# Reading a nanobody interface, one round at a time

The target is a DUF3052 domain-containing protein from a Candidatus Saccharibacteria bacterium, and the binder is a nanobody. Every structure and every outcome here is computed; nothing was measured in the laboratory, so whether any of these designs really binds is unknown.

Target sequence: MARYSDKSLVNKLGLKTDMTSMFLHAPDEYYEALGIPVQLSDVKQYEFMHAFFTDKSRMAKEAPILVRNLADKGMLWISWPKKSAQKIVPSDITEQDLRDIFLPLGVVDIKVCAVTDVWSGLKFTWRKK

Starting nanobody: DVQLVESGGGSVQAGGSLRLSCAASGRGFRIQSMAWFRQAPGKEREFVVAISWSTGSTSYADSVKGRFTISVDNAKDTVYLQMNSLKPEDTAVYYCAAKALDPRTGLFEMYWGLGTQVTVSS

Predicted complex (target, then binder):
């Protein structure tokens, strides 16, 4: 029965069970929605990364670290609170802030989606050429 | 370097409990997550549980859900594994692992403890 897997967060994000992955600052609801145990691999770079931020200054400081650890064809998902969730999870981050911070590091945004009821996500990959 | 020292292993009857500890030490490294793995004789090392250092979020292997609980003591840089309702199948060497940022390279590195033996007799 594949009905629930077609709607699972794993499928939406493009996460495969054989990918090297790292989840940074991820909330409980994200792990529950994934349905896959956190993978700790002895690798230097990750095919799938997902980081959650509420503070723009922290995101700016950590962004180069995330990109340095991103594998050649890796997916880097960055999440921030939806506007509708600001009273529950206060944040100074906007979608444009993600672009302003990450695009100069050599990645480009290719997909936006809701990750959960609280969190938006923006997918980055390496810029070609 | 990050050093990981496990303790609390031992022998117990099926249905019993044990509590493992893993103390982390090191300067300049930022721990991102910690985990327990286990390896039974003749088997591959398998994931047991992980915890995010920044959020406290956890992820458990299906075989231990409801029986094992991970917790942290931030003041002591120590993670604990409370193991209840132990079964003979839980017999293994239990390894503490940490993923931490090395400030010299800017890369996340994996660090391993030496392991502690847990034996569950029927």
């Amino acid at each position: 029965m594949a009905r629930y897997s077609d709607k699972s967060l794993v499928n939406k994000l493009g996460l495969k069970t054989d990918m090297t992955s790292m989840f940074l600052h991820a909330p409980d609801e994200y792990y529950e929605a994934l349905g896959i145990p956190v993978q700790l691999s002895d690798v230097k770079q990750y095919e799938f990364m997902h980081a959650f931020f509420t503070d723009k200054s922290r995101m700016a400081k950590e962004a180069p670290i995330l990109v340095r650890n991103l594998a050649d064809k890796g997916m880097l998902w960055i999440s921030w609170p939806k506007k509708s969730a600001q009273k529950i999870v206060p944040s100074d981050i906007t979608e444009q802030d993600l672009r302003d911070i990450f695009l100069p590091l050599g990645v480009v945004d290719i997909k936006v989606c809701a990750v959960t009821d609280v969190w938006s996500g923006l997918k980055f990959t390496w810029r070609k050429k | 370097d990050v050093q990981l020292v496990e303790s609390g292993g031992g022998s117990v009857q099926a249905g019993g409990s044990l509590r493992l500890s893993c103390a982390a030490s090191g300067r300049g490294f930022r721990i991102q997550s910690m985990a327990w793995f286990r390896q039974a004789p003749g088997k591959e090392r398998e994931f047991v549980v992980a915890i995010s250092w920044s959020t406290g979020s956890t992820s458990y292997a299906d075989s231990v859900k409801g029986r094992f609980t991970i917790s942290v003591d931030n003041a002591k840089d120590t993670v604990y594994l409370q193991m209840n309702s132990l079964k003979p199948e839980d017999t293994a060497v239990y390894y503490c692992a940490a993923k931490a940022l090395d400030p010299r390279t800017g890369l996340f590195e994996m660090y391993w403890g030496l392991g502690t033996q847990v034996t569950v007799s029927s």

Residues are numbered sequentially along each chain, not by an antibody scheme.

The target site mixes two characters. Strand residues M22, F23 and L24, with V38 and L40 in a nearby loop and I65 on a helix, offer greasy surface. Around them lie charged and polar groups: H25, D28, D42, K44, R58, E62, R68 and N69. In the starting model, the nanobody's F108 (CDR3) covers M22, L24 and I65, its E109 forms a salt bridge with K44, and its CDR2 serines and T55 hydrogen-bond around H25, A26, D28 and V38.

Each round below tries substitutions on the working design, the best found so far.

## S57->T and L101->K

What if S57 in CDR2 gains a methyl group while L101 in CDR3 becomes a lysine? Predicted binding is greatly reduced, and the working design stays as it was. S57 had hydrogen-bonded to D28 and to the backbone of A26 and D28, while L101 packed against I65. The model no longer finds a placement it trusts. Perhaps a charged lysine suits greasy I65 poorly, but the two changes can't be separated.

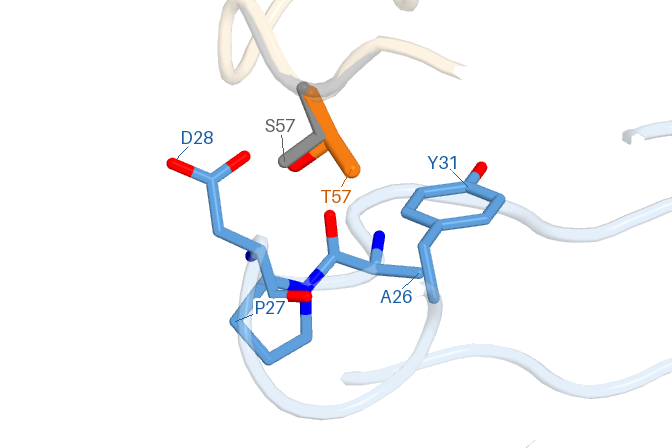
Close-up of S57->T laid onto the earlier design's pose, with the old side chain gray, the new one orange and target residues A26, P27, D28 and Y31 blue. In every panel, a dashed line is a polar contact in that particular model; the discussion ignores those that don't recur across predictions.

## S33->F, T55->N, F108->Y and E109->K

Can four substitutions across all three CDRs work together? This variant underperforms in silico by a wide margin and is dropped. The trusted pose is lost, and with it F108's greasy packing, T55's contacts with H25 and A26, and the E109 salt bridge. A likely contributor is E109->K, which puts a positive charge where the target already has K44.

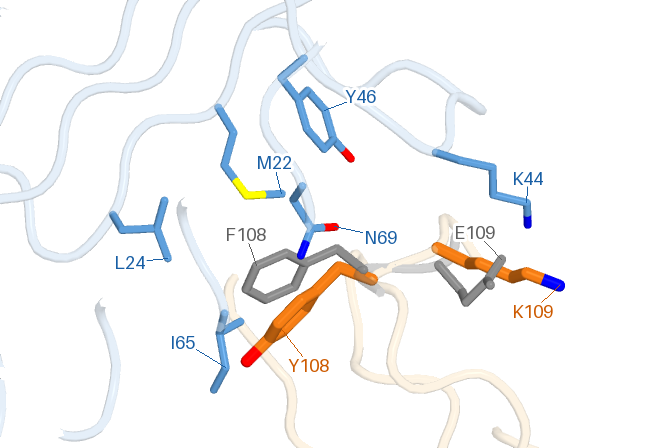
F108->Y and E109->K laid onto the earlier design's pose, near target residues M22, L24, K44, Y46, I65 and N69.

## S59->F and T105->Q

Would a large aromatic ring at S59, at the end of CDR2, find a home beside P37 and V38 if T105 in CDR3 also changes? The pair is predicted to bind far worse, so neither is kept. S59 had packed on both target residues and hydrogen-bonded to V38's backbone; T105 used its own backbone to reach R68. Phenylalanine cannot make the serine's side-chain hydrogen bond, and its bulk may not fit, though T105->Q could share the blame.

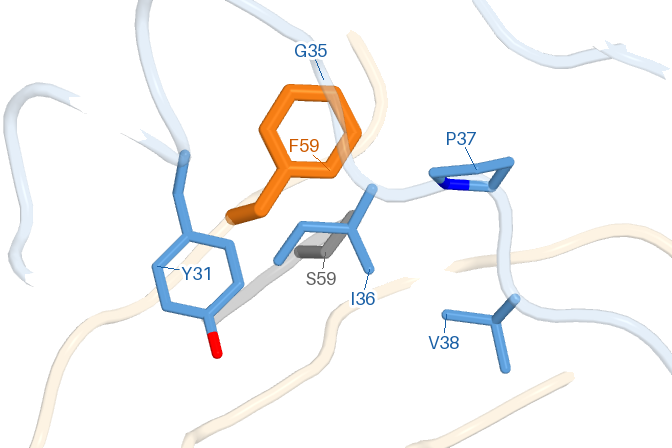
S59->F beside target residues Y31, G35, I36, P37 and V38.

## S57->R and M110->Y

How does the site take an arginine at S57 and a tyrosine at M110? It comes out far behind in the prediction, and the working design is unchanged. M110, in CDR3, had packed on L40, S41 and D42. No reliable pose remains to show what replaced those contacts. Both new side chains are much larger than a serine or differently shaped from a methionine, so crowding is a reasonable guess, not a finding.

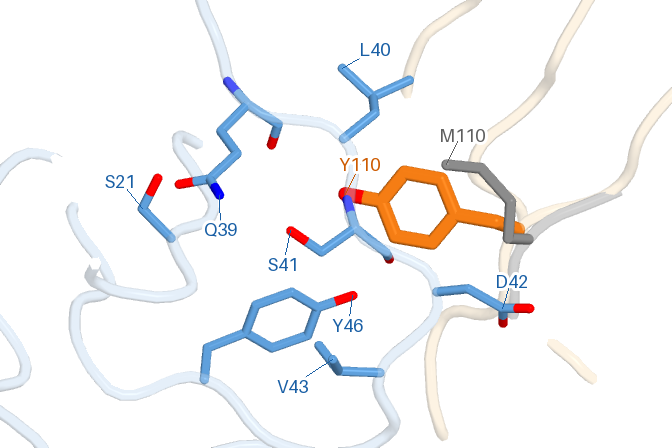
M110->Y laid onto the earlier design's pose, among target residues S21, Q39, L40, S41, D42, V43 and Y46.

## W53->L and S54->D

What does an acid at S54 do near H25, with neighboring W53 cut down to leucine? Predicted binding is essentially unchanged, and the substitutions are not carried forward. D54 still hydrogen-bonds to H25, now through the target's backbone, and packs against it. W53 had no steady target contact to lose, which may be why trimming it costs little.

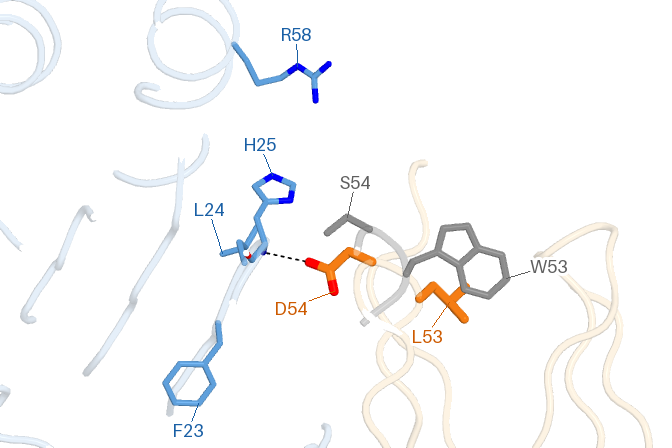
S54->D and W53->L near target residues F23, L24, H25 and R58.

## S33->L, S57->G, F108->L and E109->H

Is a greasy side chain at F108 enough, or does it need to be aromatic? Here leucine takes its place alongside three other changes, and affinity is expected to fall sharply; all four are discarded. The interface is no longer confidently modelled. Leucine keeps the greasiness but not the flat ring, and histidine gives up E109's full negative charge opposite K44. Either could matter.

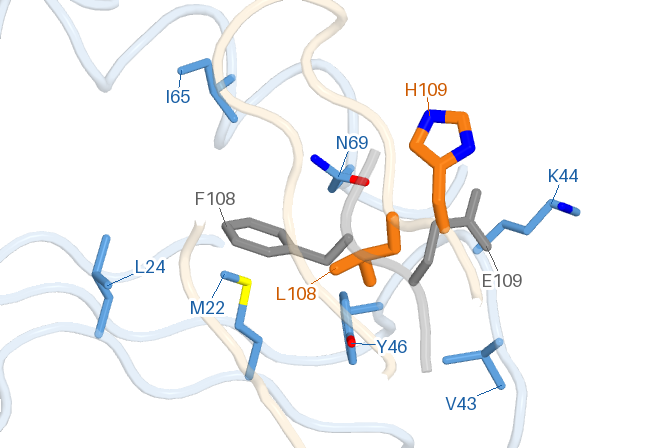
F108->L and E109->H near target residues M22, L24, V43, K44, Y46, I65 and N69.

## S54->N and S57->G

Can CDR2 give up polar contacts at two positions at once? The prediction hardly moves, so the working design stays. N54 has no steady partner where S54 had bonded to H25, and G57 only grazes V38, leaving D28 and Y31. K99 also loses M22, and F108 loses I65. The contact list alone would suggest a penalty, and it doesn't explain why none appears.

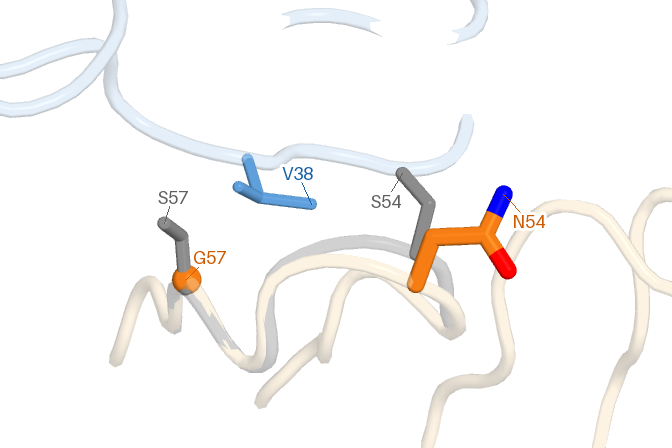
S57->G and S54->N, with the old binder laid onto the new pose, near target residue V38.

## M34->Y and S54->D

S54->D returns, this time with a tyrosine for M34 in CDR1. Does the new partner matter? The pair outperforms the working design in silico and replaces it. D54 hydrogen-bonds to H25 and packs on it, which suits an acid beside a histidine. Y34 itself only brushes L40. Elsewhere, F47 reaches Q39, K99 packs on Y46 and W112 bonds to D42, while the R30 salt bridge with E62 disappears. Since S54->D made no difference beside W53->L, the gain can't be assigned to it alone.

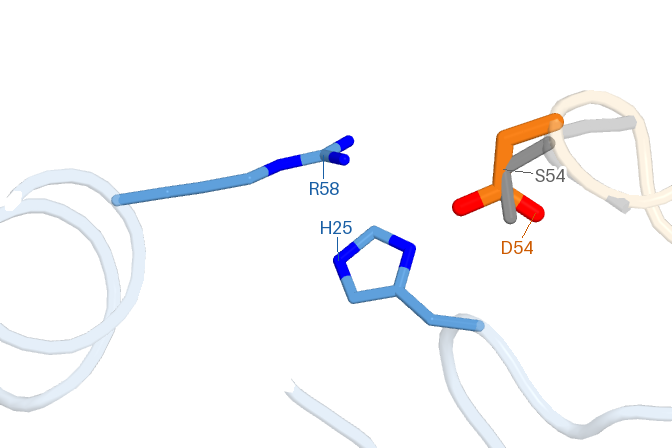
S54->D near target residues H25 and R58.

## A35->M and E109->Y

With Y34 and D54 now in place, can A35 grow to methionine while E109 becomes tyrosine? The result is a large predicted loss, and both are rejected. A35 had packed on L40, and E109 had paired with K44. The model offers no dependable pose for the new version. Tyrosine is neutral, so the salt bridge cannot survive; that is a plausible cause, with A35->M still a possible accomplice.

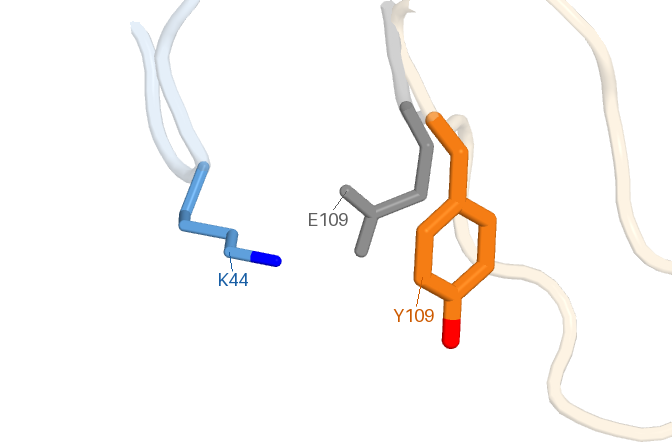
E109->Y laid onto the earlier design's pose, near target residue K44.

## D54->S and K99->Y

What if D54 reverts to serine and K99 in CDR3 turns aromatic? The variant is predicted to bind much worse, and the working design holds. K99 had packed on M22, L40 and Y46. Serine at 54 was acceptable in the starting design, which casts more suspicion on K99->Y, where a flexible, charged chain gives way to a neutral ring.

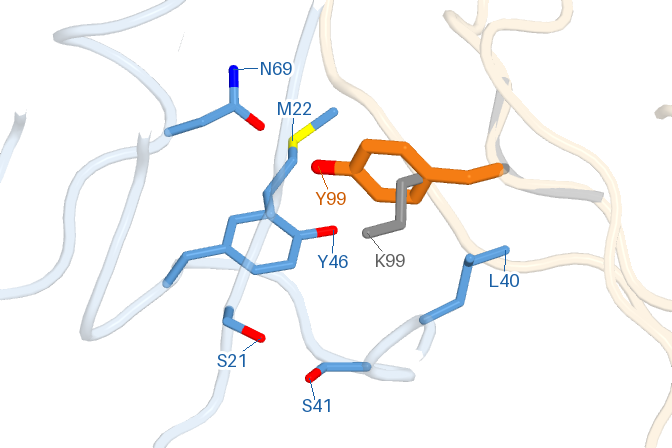
K99->Y laid onto the earlier design's pose, near target residues S21, M22, L40, S41, Y46 and N69.

## F108->Y and E109->R

F108->Y adds a single hydroxyl; E109->R reverses a charge. Can the site absorb both? Predicted affinity drops heavily, and neither is adopted. F108 had sat against M22, L24, I65 and N69, and confidence in the whole pose is gone. Arginine facing K44 sets like charge against like, the simplest explanation, though the added hydroxyl in a greasy patch may also hurt.

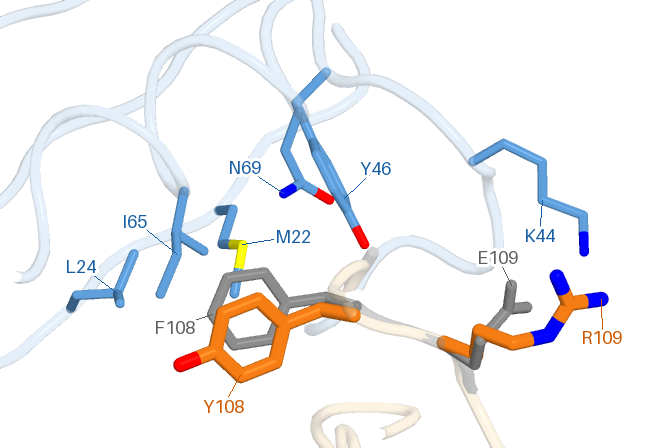
F108->Y and E109->R laid onto the earlier design's pose, near target residues M22, L24, K44, Y46, I65 and N69.

## S52->F, T55->S, G106->L and L107->Y

Could S52, which merely brushes Y31, do more as phenylalanine, with three other positions changing too? This set comes out ahead in the prediction and becomes the working design. F52 packs on Y31, V38 and L40, a natural match of greasy and aromatic surfaces. S55 keeps the hydrogen bond to A26's backbone but loses T55's packing on H25. L106 retains the backbone bond to N69, and Y107 trades N69 for K44 while staying on R68. F52 gains the most contacts, but no round isolates it.

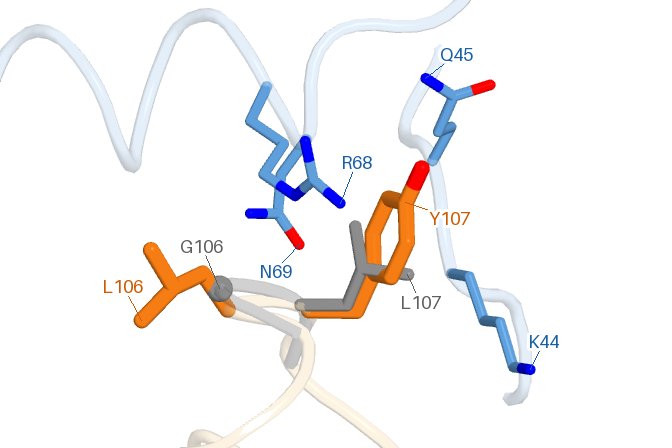
L107->Y and G106->L near target residues K44, Q45, R68 and N69.

## Q32->I and K99->Y

Q32 in CDR1 hydrogen-bonds to F23's backbone between two greasy neighbors, M22 and L24. Would isoleucine serve better there, with K99->Y alongside? Together they underperform badly in silico and are set aside. I32 keeps only L24. Y99 still touches M22 and Y46, but loses L40 and the hydrogen bonds to the backbone of S41 and V43. Those lost bonds are a likely cost; packing by A35, Y107 and F108 thins as well.

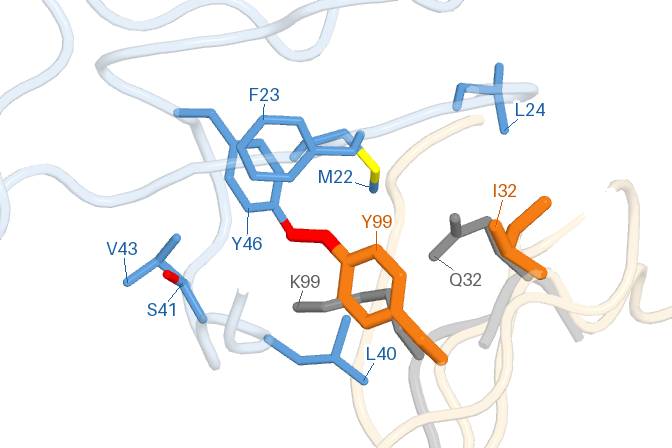
K99->Y and Q32->I near target residues M22, F23, L24, L40, S41, V43 and Y46.

## F52->S, D54->L, Y107->R and F108->W

Does a bigger ring at 108 help when 52, 54 and 107 change as well? Predicted binding is strongly reduced, so the working design keeps all four residues. S52 barely meets V38, L54 loses its hydrogen bonds to H25, and R107 lies near the like-charged R68. W108 holds most of its greasy contacts but drops I65. With several contacts weakened together, no single culprit emerges.

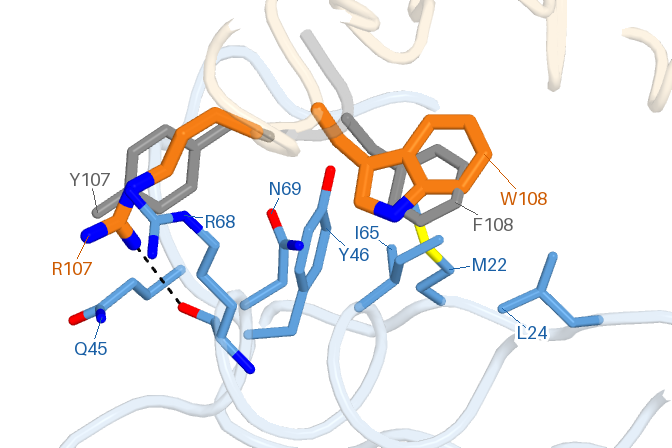
F108->W and Y107->R near target residues M22, L24, Q45, Y46, I65, R68 and N69.

## R30->G, F52->H, D54->G and L106->F

Can phenylalanine at 106 make up for smaller or more polar residues elsewhere? The combination is predicted to bind worse, plainly if not drastically, and is not kept. F106 does gain packing on I65. But H52 retains only Y31, without V38 and L40, and G54 has no side chain to reach H25. Those losses probably outweigh the gain.

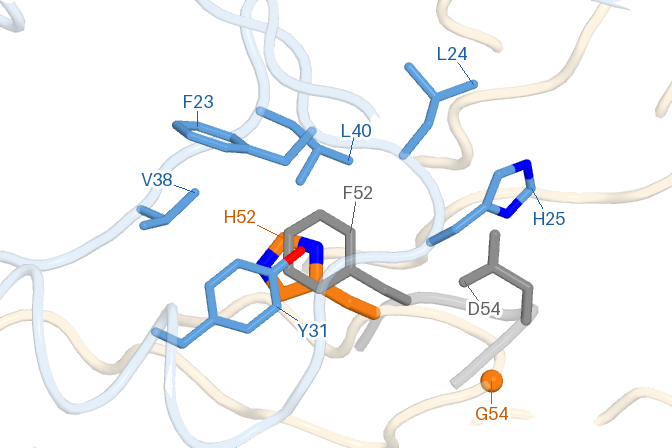
F52->H and D54->G near target residues F23, L24, H25, Y31, V38 and L40.

## Q32->I and S57->G

Q32->I comes back, now paired with S57->G. Does it fare differently without K99->Y? It does: predicted binding is improved, and both substitutions join the working design. I32 packs on M22 and L24 at the price of the hydrogen bond to F23's backbone, a fair exchange on a greasy strand. G57 only skims D28 and Y31, while F52 adds F23. The contrast with the earlier round suggests that K99->Y did the damage there.

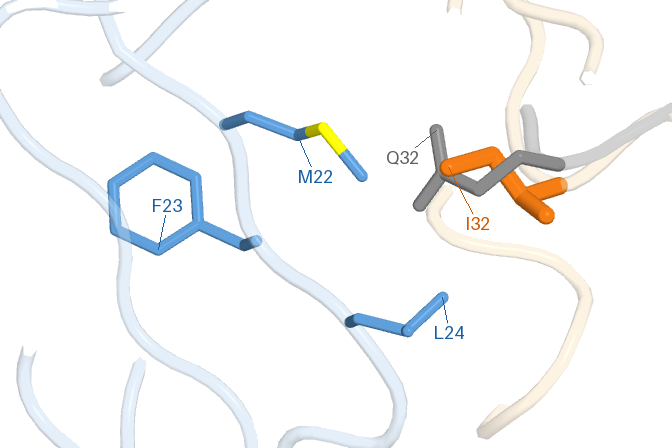
Q32->I near target residues M22, F23 and L24.

## Y34->L, F52->D, L101->N and E109->Q

What if F52 turns acidic, while Y34, L101 and E109 change too? Affinity is expected to be far lower, and the working design stands. F52 had packed on F23, Y31, V38 and L40; L101 on I65; E109 on K44. The new pose can't be trusted. A charged aspartate among greasy side chains is a poor match, though the other three changes may contribute.

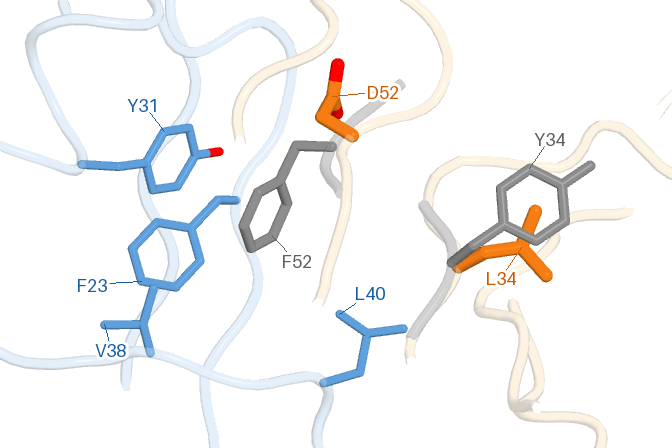
F52->D and Y34->L laid onto the earlier design's pose, near target residues F23, Y31, V38 and L40.

## The best design

The best design overall is the one reached with Q32->I and S57->G, predicted to bind far better than the start.

Final nanobody: DVQLVESGGGSVQAGGSLRLSCAASGRGFRIISYAWFRQAPGKEREFVVAIFWDSGGTSYADSVKGRFTISVDNAKDTVYLQMNSLKPEDTAVYYCAAKALDPRTLYFEMYWGLGTQVTVSS

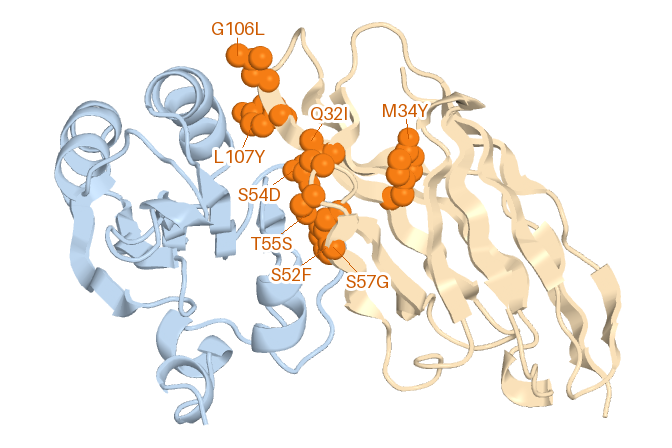
The whole final complex, with the target pale blue, the binder pale orange and side chains that differ from the start as orange spheres.

## What this target wants from a binder

The predictions favor a greasy core. Position 108 wants phenylalanine: tyrosine, leucine and tryptophan all appeared in losing rounds, though never alone. Position 52 favors phenylalanine against Y31, V38 and L40, since serine, histidine and aspartate there accompanied losses. Isoleucine at 32 suits M22 and L24, and L101 is best left greasy beside I65.

Around that core, charge and polarity matter. Keep E109 facing K44; every replacement came with a large loss, always in company. Keep K99 near S41 and Y46, as tyrosine failed in both its rounds. An acid at 54 suits H25, although its benefit depends on context or partners. Position 57 can be glycine, while threonine and arginine there appeared only in failures. Be wary of bulk at S33, A35 and S59, and of positive charge near K44 or R68, remembering that these warnings come from combined substitutions.